# Interface mutations in a nanobody designed against an AraC-type domain protein

Target, an AraC-type arabinose-binding/dimerisation domain-containing protein from Actinomycetes: MKKTIPLDEGTDLVAKKMVGTGGTPFPRHSASHESVLVMVDGSCTITFPHVVRELQTGDTFIVPAHEVHQVVGTPDFAAVHVMPKNIRFAFTA

Starting nanobody (VHH, 119 residues): QVQLQESGGGLVQAGGSLRLSCAASERIFRLKQIGWYRQAPGKEREFVATITSSGSTLYADSVKGRFTISRDNAKNTVYLQMNSLKPEDTAVYYCAAYDRTRLYSPPYWGQGTQVTVSS

The two are predicted to dock like this:
């Protein structure tokens, strides 16, 4: 299962909660702006074309702009994702 | 103190195999992620393969199916098994240890080991 839950929104920023269970992959995509991922429970991997990292509860991670990536729980995670309000996403197959 | 030590490079004929080893200090092996890069003369250093502490792997497209990265937690060592070697694989191979989460932090580099593949 994968789920994205709206949390809060200001003038410039949006916060959403990501929840993944059973290792269900989130869509591969890139973004027009960098964002912050804050791990609040469990663990996940984030994979770029030439980089893979493991994120654990309490970690913060700057997701770079314009880099295709995919997040997958290992097997379950929850994270807060903070991004600019005008961010645009491009999804890839 | 030596934090990363590569070994296993050498001269090999095309189609042959080599296994590279990257021995790390206990602290580096426990706290950092380890991978392999290579640099041919006149070219920029390029990614080859990496492995996470949980065993997740990623390979450059040019080596998929021919190279296998693995880790031995008892020996604090990461291996790169290189099969079906080609002259284009000729390079200095570097072990790198990088931050678990901060992508912009520079890695710690090993000294490198030469791999030469003759035709």
């Amino acid at each position: 299962m994968k789920k994205t839950i709206p949390l809060d929104e200001g003038t410039d920023l949006v916060a959403k909660k990501m929840v993944g269970t059973g290792g269900t992959p989130f869509p591969r995509h890139s973004a027009s702006h960098e964002s912050v991922l804050v791990m609040v429970d469990g663990s996940c991997t984030i994979t770029f074309p030439h980089v893979v990292r493991e994120l654990q509860t309490g970690d913060t991670f700057i997701v770079p702009a314009h880099e295709v990536h995919q997040v997958v729980g290992t097997p379950d995670f929850a994270a807060v994702h903070v991004m600019p309000k005008n961010i645009r996403f491009a999804f890839t197959a | 103190q030596v934090q990363l030590q590569e070994s296993g490079g050498g001269l090999v004929q095309a189609g042959g195999s080599l296994r590279l080893s990257c021995a790390a200090s206990e602290r580096i092996f426990r706290l950092k992620q380890i991978g392999w890069y290579r640099q041919a003369p006149g070219k920029e250093r390029e990614f080859v393969a990496t492995i996470t502490s949980s065993g997740s792997t990623l390979y450059a497209d040019s080596v998929k199916g021919r190279f296998t990265i693995s880790r031995d937690n008892a020996k604090n060592t990461v291996y790169l098994q290189m099969n079906s070697l080609k002259p284009e694989d000729t390079a200095v191979y570097y072990c790198a240890a990088y931050d678990r989460t901060r992508l912009y932090s520079p890695p710690y580099w090993g000294q490198g080991t030469q791999v030469t593949v003759s035709s």

The site lay mainly on target strands between T45 and I62 and their adjoining loops. It combined nonpolar residues (F48, V51, V52, L55, F61, P64) with charged ones (R53, E54, D59). All structures and binding effects here were computed and would need confirmation by experiment.

Each variant was made from and compared with the baseline, the best design at that point. Numbering is sequential along each chain and follows no antibody scheme.

## L58V

For L58V, predicted binding was lower. In the baseline, L58 of CDR2 rested against target H50 and V51, whereas the variant could not be placed reliably. Valine is one carbon shorter and may not have reached that surface.

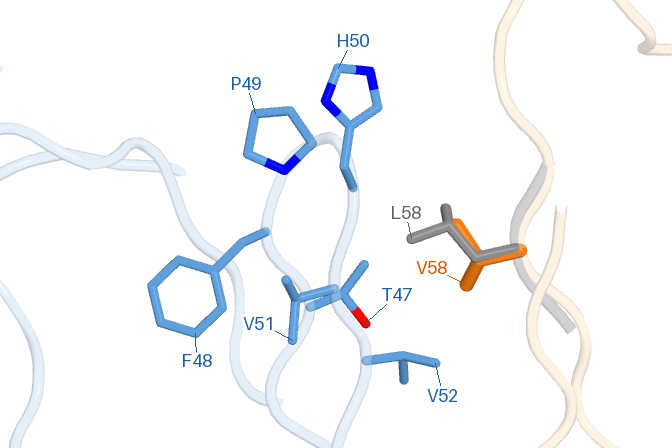
L58V overlaid on the baseline pose near target H50 and V51, with the old side chain gray, the new one orange and target residues blue. Dashes in these pictures mark polar contacts in a single prediction; the text goes by what most predictions agree on, which may be fewer bonds.

## S53H+T101M

S53H+T101M was expected to weaken binding. Binder S53 (CDR2) had hydrogen-bonded to target E54, and binder T101 (CDR3) had lain against target L55 and D59. Both small hydroxyl-bearing residues became larger, but without a dependable pose neither could be singled out.

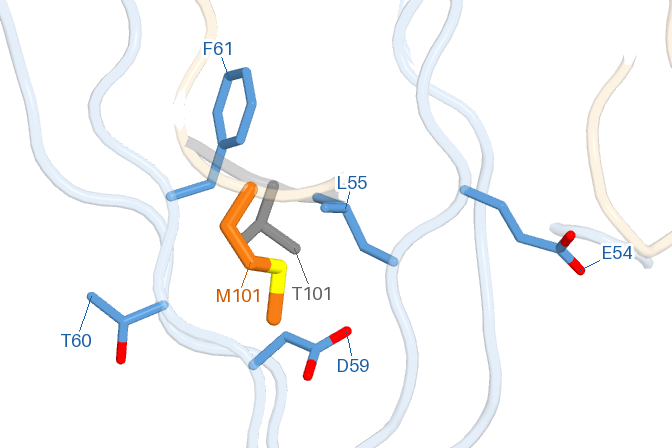
T101M beside target L55, D59 and F61.

## Q33E+T52Y

The computed result for Q33E+T52Y was a large loss. Binder Q33 (CDR1) had hydrogen-bonded to the backbone of target V52, while binder T52 (CDR2) touched target V52 and E54. The new geometry was uncertain. Glutamate lacks glutamine's amide donor, and tyrosine may have crowded the strand.

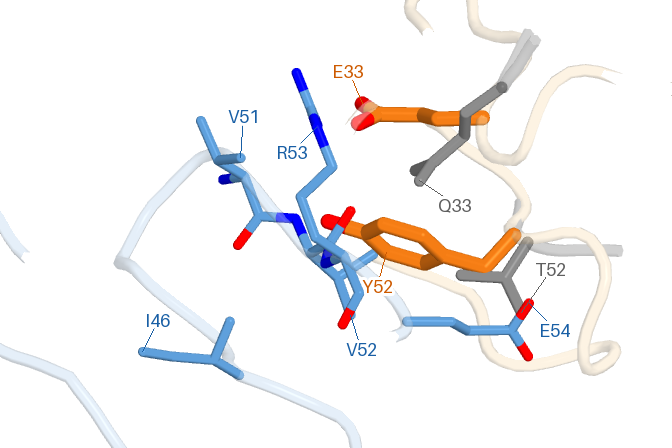
Q33E+T52Y overlaid on the baseline pose, with target V52, R53 and E54.

## L58W

With L58W, modelled binding fell. No trustworthy arrangement replaced leucine's packing against target H50 and V51. Since valine had also fared worse, fit probably mattered more here than the amount of nonpolar surface.

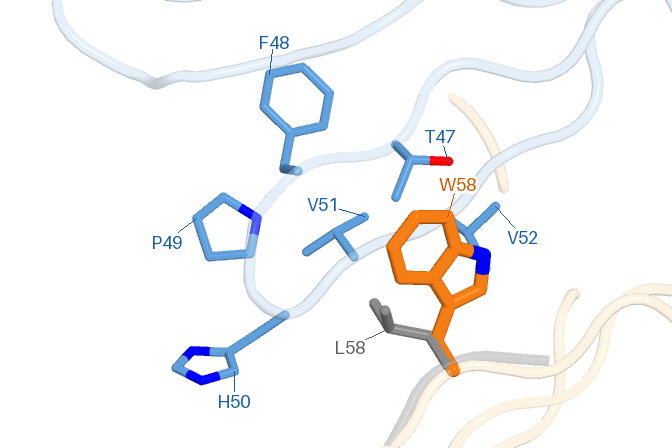
L58W superimposed on the baseline pose near target H50, V51 and V52.

## T101M

T101M alone was predicted to weaken binding greatly. Threonine had sat against target L55 and D59, where the longer methionine may not have fitted, although its placement was unresolved. The contacts did not explain why the loss had been milder alongside S53H.

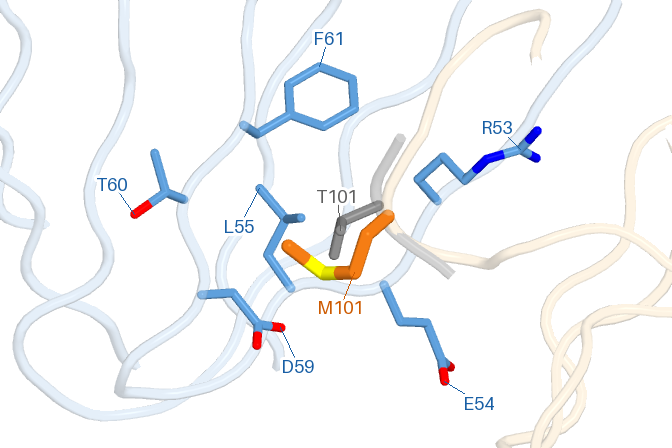
T101M with target R53, L55 and D59.

## R100Y+T101H

R100Y+T101H showed a large predicted loss relative to the baseline. In CDR3, R100 had formed a salt bridge with target D59, next to the contacts of T101 with target L55 and D59. No reliable complex emerged. Removing the positive charge, introducing adjacent rings, or both could have been responsible.

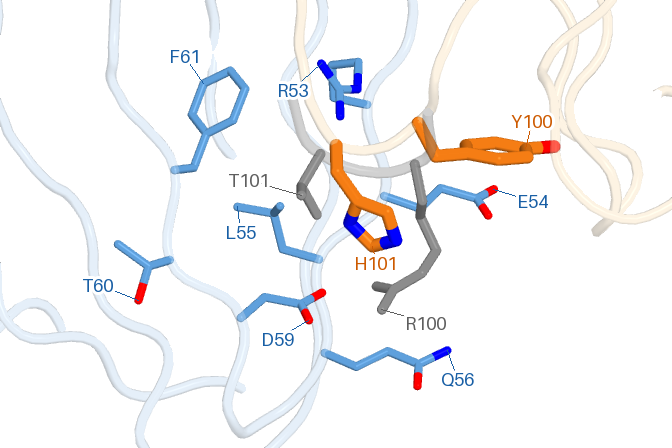
R100Y+T101H near target L55, Q56 and D59.

## R100W

For R100W, computed binding was much lower. Tryptophan could not reproduce arginine's salt bridge to target D59, and the binding mode was left undefined. This single mutation suggested that bulk was no substitute for a flexible, positively charged side chain.

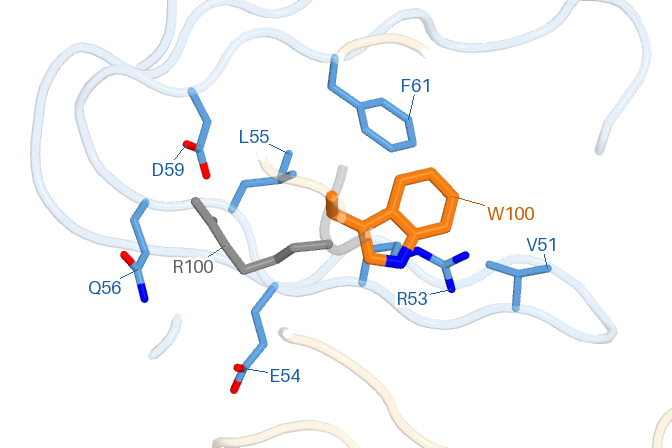
R100W laid over the baseline pose, with target R53, E54 and D59.

## T101V

T101V was expected to reduce binding. Valine resembles in shape the threonine that had contacted target L55 and D59, yet the variant had no well-defined pose. A hydroxyl may suit the neighbourhood of acidic D59 better than a methyl group does.

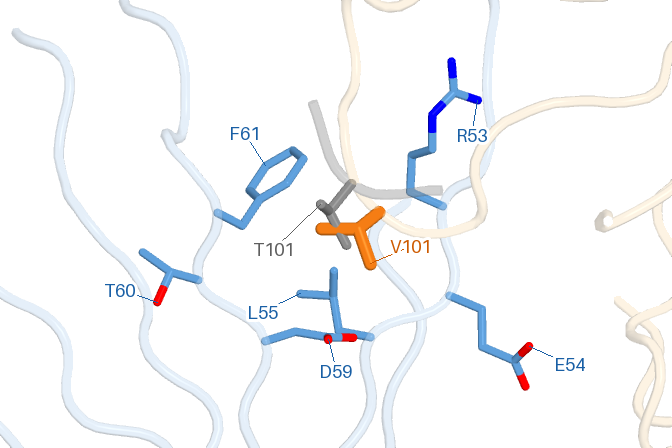
T101V next to target L55 and D59.

## D99S+L103Q

The prediction for D99S+L103Q was a loss. In CDR3, D99 had hydrogen-bonded through its backbone to target R53, and L103 had nestled among target F48, R53, F61 and P64. New contacts could not be assigned. A polar amide plausibly suited that largely nonpolar patch poorly, though neither mutation was tested alone.

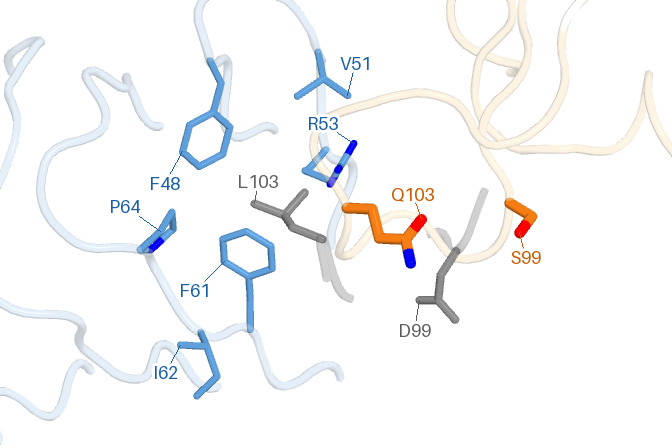
D99S+L103Q with target F48, R53, F61 and P64.

## L58F

For L58F, predicted binding decreased. Phenylalanine gave no credible pose to compare with leucine's contacts at target H50 and V51. With a smaller residue and two aromatic ones all disfavored, this position appeared to prefer leucine's size and shape.

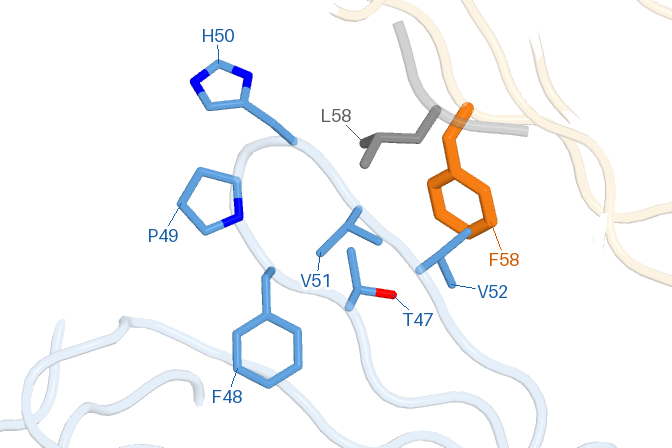
L58F beside target H50, V51 and V52.

## S56I+L103I

S56I+L103I was predicted to strengthen binding greatly and became the baseline. In CDR2, S56 had only grazed target T45, whereas I56 packed against target E54. Binder I103 kept leucine's contacts with target F48, F61 and P64, but not R53.

Nearby, binder Y104 gained packing against target E34 and P64. Binder S53 lost its hydrogen bond to target E54, and binder T101 its contact with target L55. The β-branched I103 may have repositioned CDR3 to engage Y104, but the gain could be credited only to the pair.

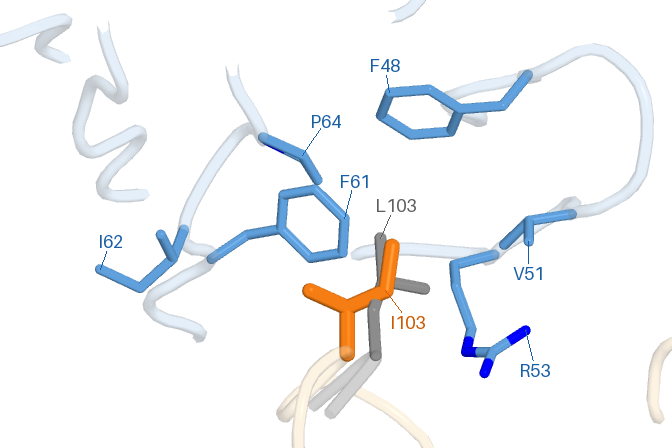
L103I among target F48, F61 and P64.

## T52S

T52S produced a computed loss against the new baseline. Binder T52 had touched target V52 and E54 and by now also hydrogen-bonded to E54. Serine kept both interactions with E54 but lost V52, suggesting a packing role for threonine's methyl group.

Other contacts shifted too. Binder S54 lost its backbone hydrogen bond to target E54, binder Y98 left target R53, and binder I56 moved from target E54 to V52. Binder S53 and T101 regained their earlier contacts, apparently without compensating.

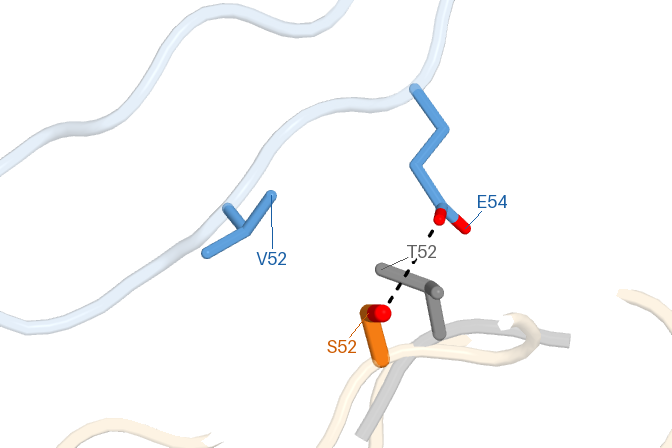
T52S facing target V52 and E54.

## Q33D+D99L

For Q33D+D99L, modelled binding was far lower. The baseline had hydrogen bonds from binder Q33 to the backbone of target V52 and from the backbone of binder D99 to target R53; the variant could not be positioned with confidence. As with Q33E, an acid replaced a hydrogen-bond donor, but a second mutation again obscured the cause.

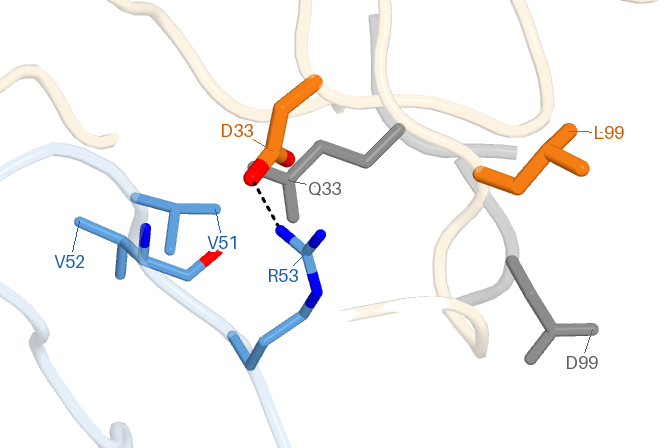
Q33D+D99L near target V51, V52 and R53.

## Y98W+R100M

Y98W+R100M was expected to weaken binding severely. Binder Y98 (CDR3) had leaned on target R53, while binder R100 engaged both target D59 and the backbone of target E54. The resulting pose was unreliable. Methionine offers neither arginine's charge nor its side-chain donors, although the larger ring at 98 may also have contributed.

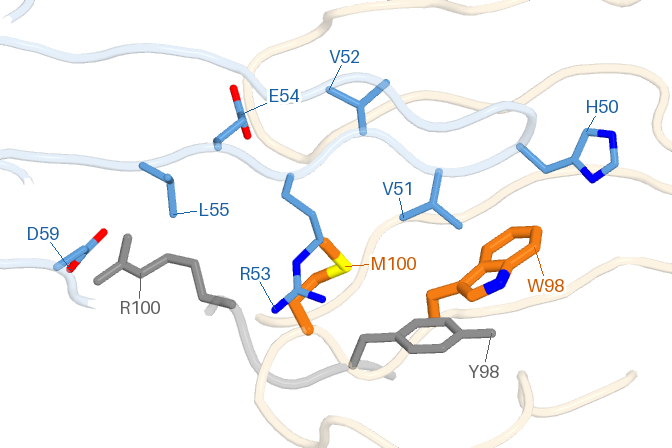
Y98W+R100M with target R53, E54 and D59.

## I56V

The computed result for I56V was approximate parity with the baseline, and I56 was retained. Isoleucine had packed against target E54, whereas valine only brushed target V52. That packing therefore seemed dispensable, at least with another β-branched nonpolar residue in place.

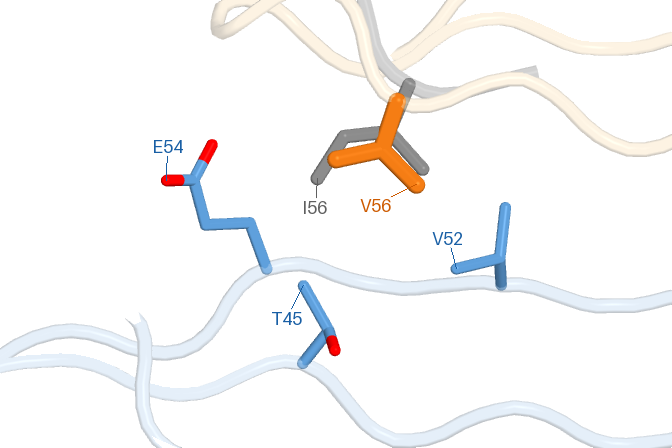
I56V near target T45, V52 and E54.

## Y98H

For Y98H, predicted binding was higher, and the mutation was carried forward. Tyrosine had packed against target R53, which histidine scarcely reached. However, binder Q33 and I103 now contacted that arginine, and binder Y104 gained target I62. The smaller ring may have let its neighbours settle closer to the target.

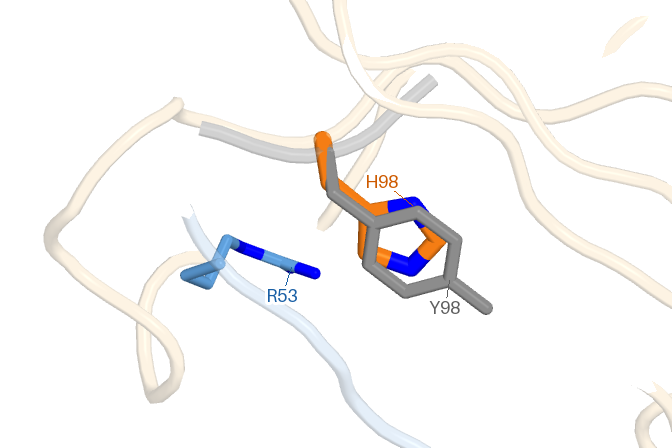
Y98H beside target R53.

## S53R

S53R was predicted to leave binding about unchanged and was not kept. Serine and arginine alike made only marginal contact with target E54. No salt bridge formed, so a nearby opposite charge seemed insufficient without suitable geometry.

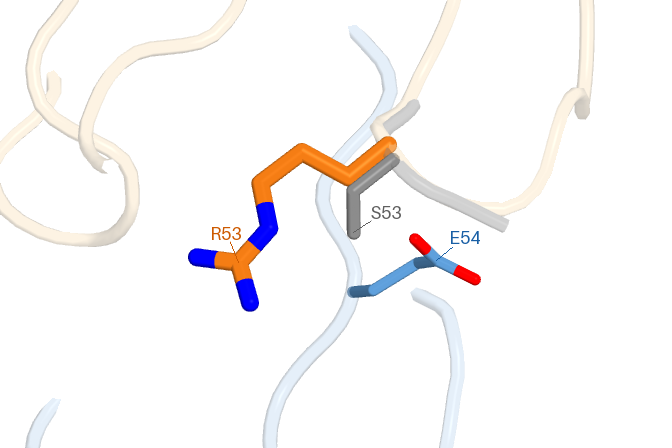
S53R near target E54.

## T50V+I103F

T50V+I103F gave a large computed loss. Binder T50 (CDR2) had lightly touched target V52, and binder I103 had packed against target R53, F61 and P64. The variant's contacts remained uncertain. Phenylalanine may have been too bulky for that patch, but removal of the T50 hydroxyl could also have mattered.

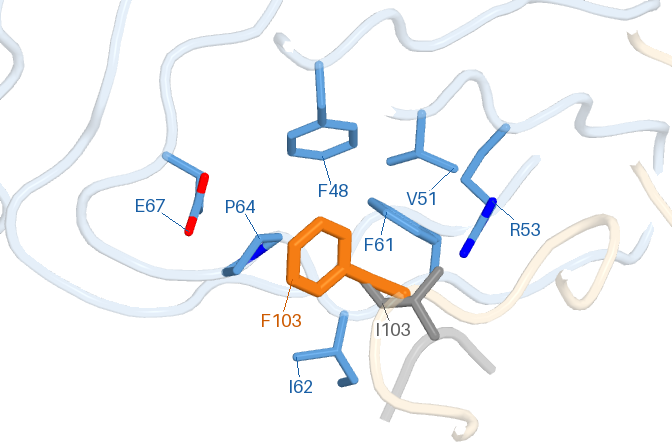
I103F among target F48, R53, F61 and P64.

## R100Q+T101F

For R100Q+T101F, predicted binding was much lower. Binder R100 had made a salt bridge to target D59 and backbone-mediated hydrogen bonds with target R53 and E54; glutamine merely skimmed R53, E54 and F61. Binder F101 kept threonine's contact with target D59 and added L55.

Elsewhere, binder Q33 and I103 lost target R53, and binder S54 lost its backbone hydrogen bond to target E54. The extra aromatic packing apparently could not offset the disrupted polar network.

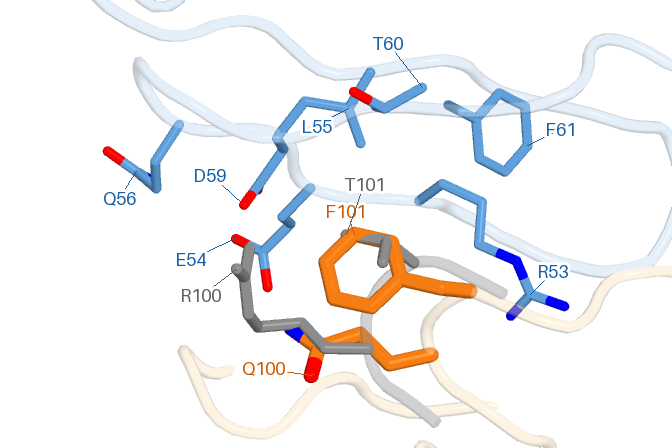
R100Q+T101F with target R53, E54, L55 and D59.

## S56I+Y98H+L103I and the preferences of the site

The best design carried S56I+Y98H+L103I. Its interface was modelled with confidence, and its predicted binding far exceeded that of the starting nanobody.

Final sequence: QVQLQESGGGLVQAGGSLRLSCAASERIFRLKQIGWYRQAPGKEREFVATITSSGITLYADSVKGRFTISRDNAKNTVYLQMNSLKPEDTAVYYCAAHDRTRIYSPPYWGQGTQVTVSS

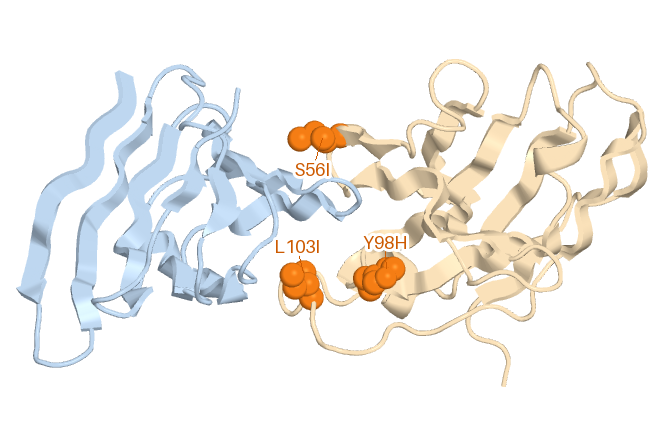
The final complex, with the target pale blue, the binder pale orange and the side chains of S56I+Y98H+L103I as orange spheres.

The predictions favored a binder that hydrogen-bonded along target V52–E54, paired a positive charge with target D59, and covered the patch around target F61 and P64. Binder Q33, T52, S54 and the D99 backbone supplied hydrogen bonds, while R100 added both hydrogen bonds and the charge. For packing, the preferred binder residues were leucine at 58, threonine at 52 and 101, and isoleucine at 103 (introduced together with I56), supported by Y104 and by framework F47 against target H50. Histidine was favored over tyrosine at 98, whereas binder position 56 accepted isoleucine or valine, and 53 serine or arginine.

The predictions argued against replacing binder R100, enlarging T101 or removing its hydroxyl, shortening T52, and resizing L58. Acids at binder position 33 and polar or aromatic residues at 103 also appeared best avoided, although that evidence came only from paired mutations.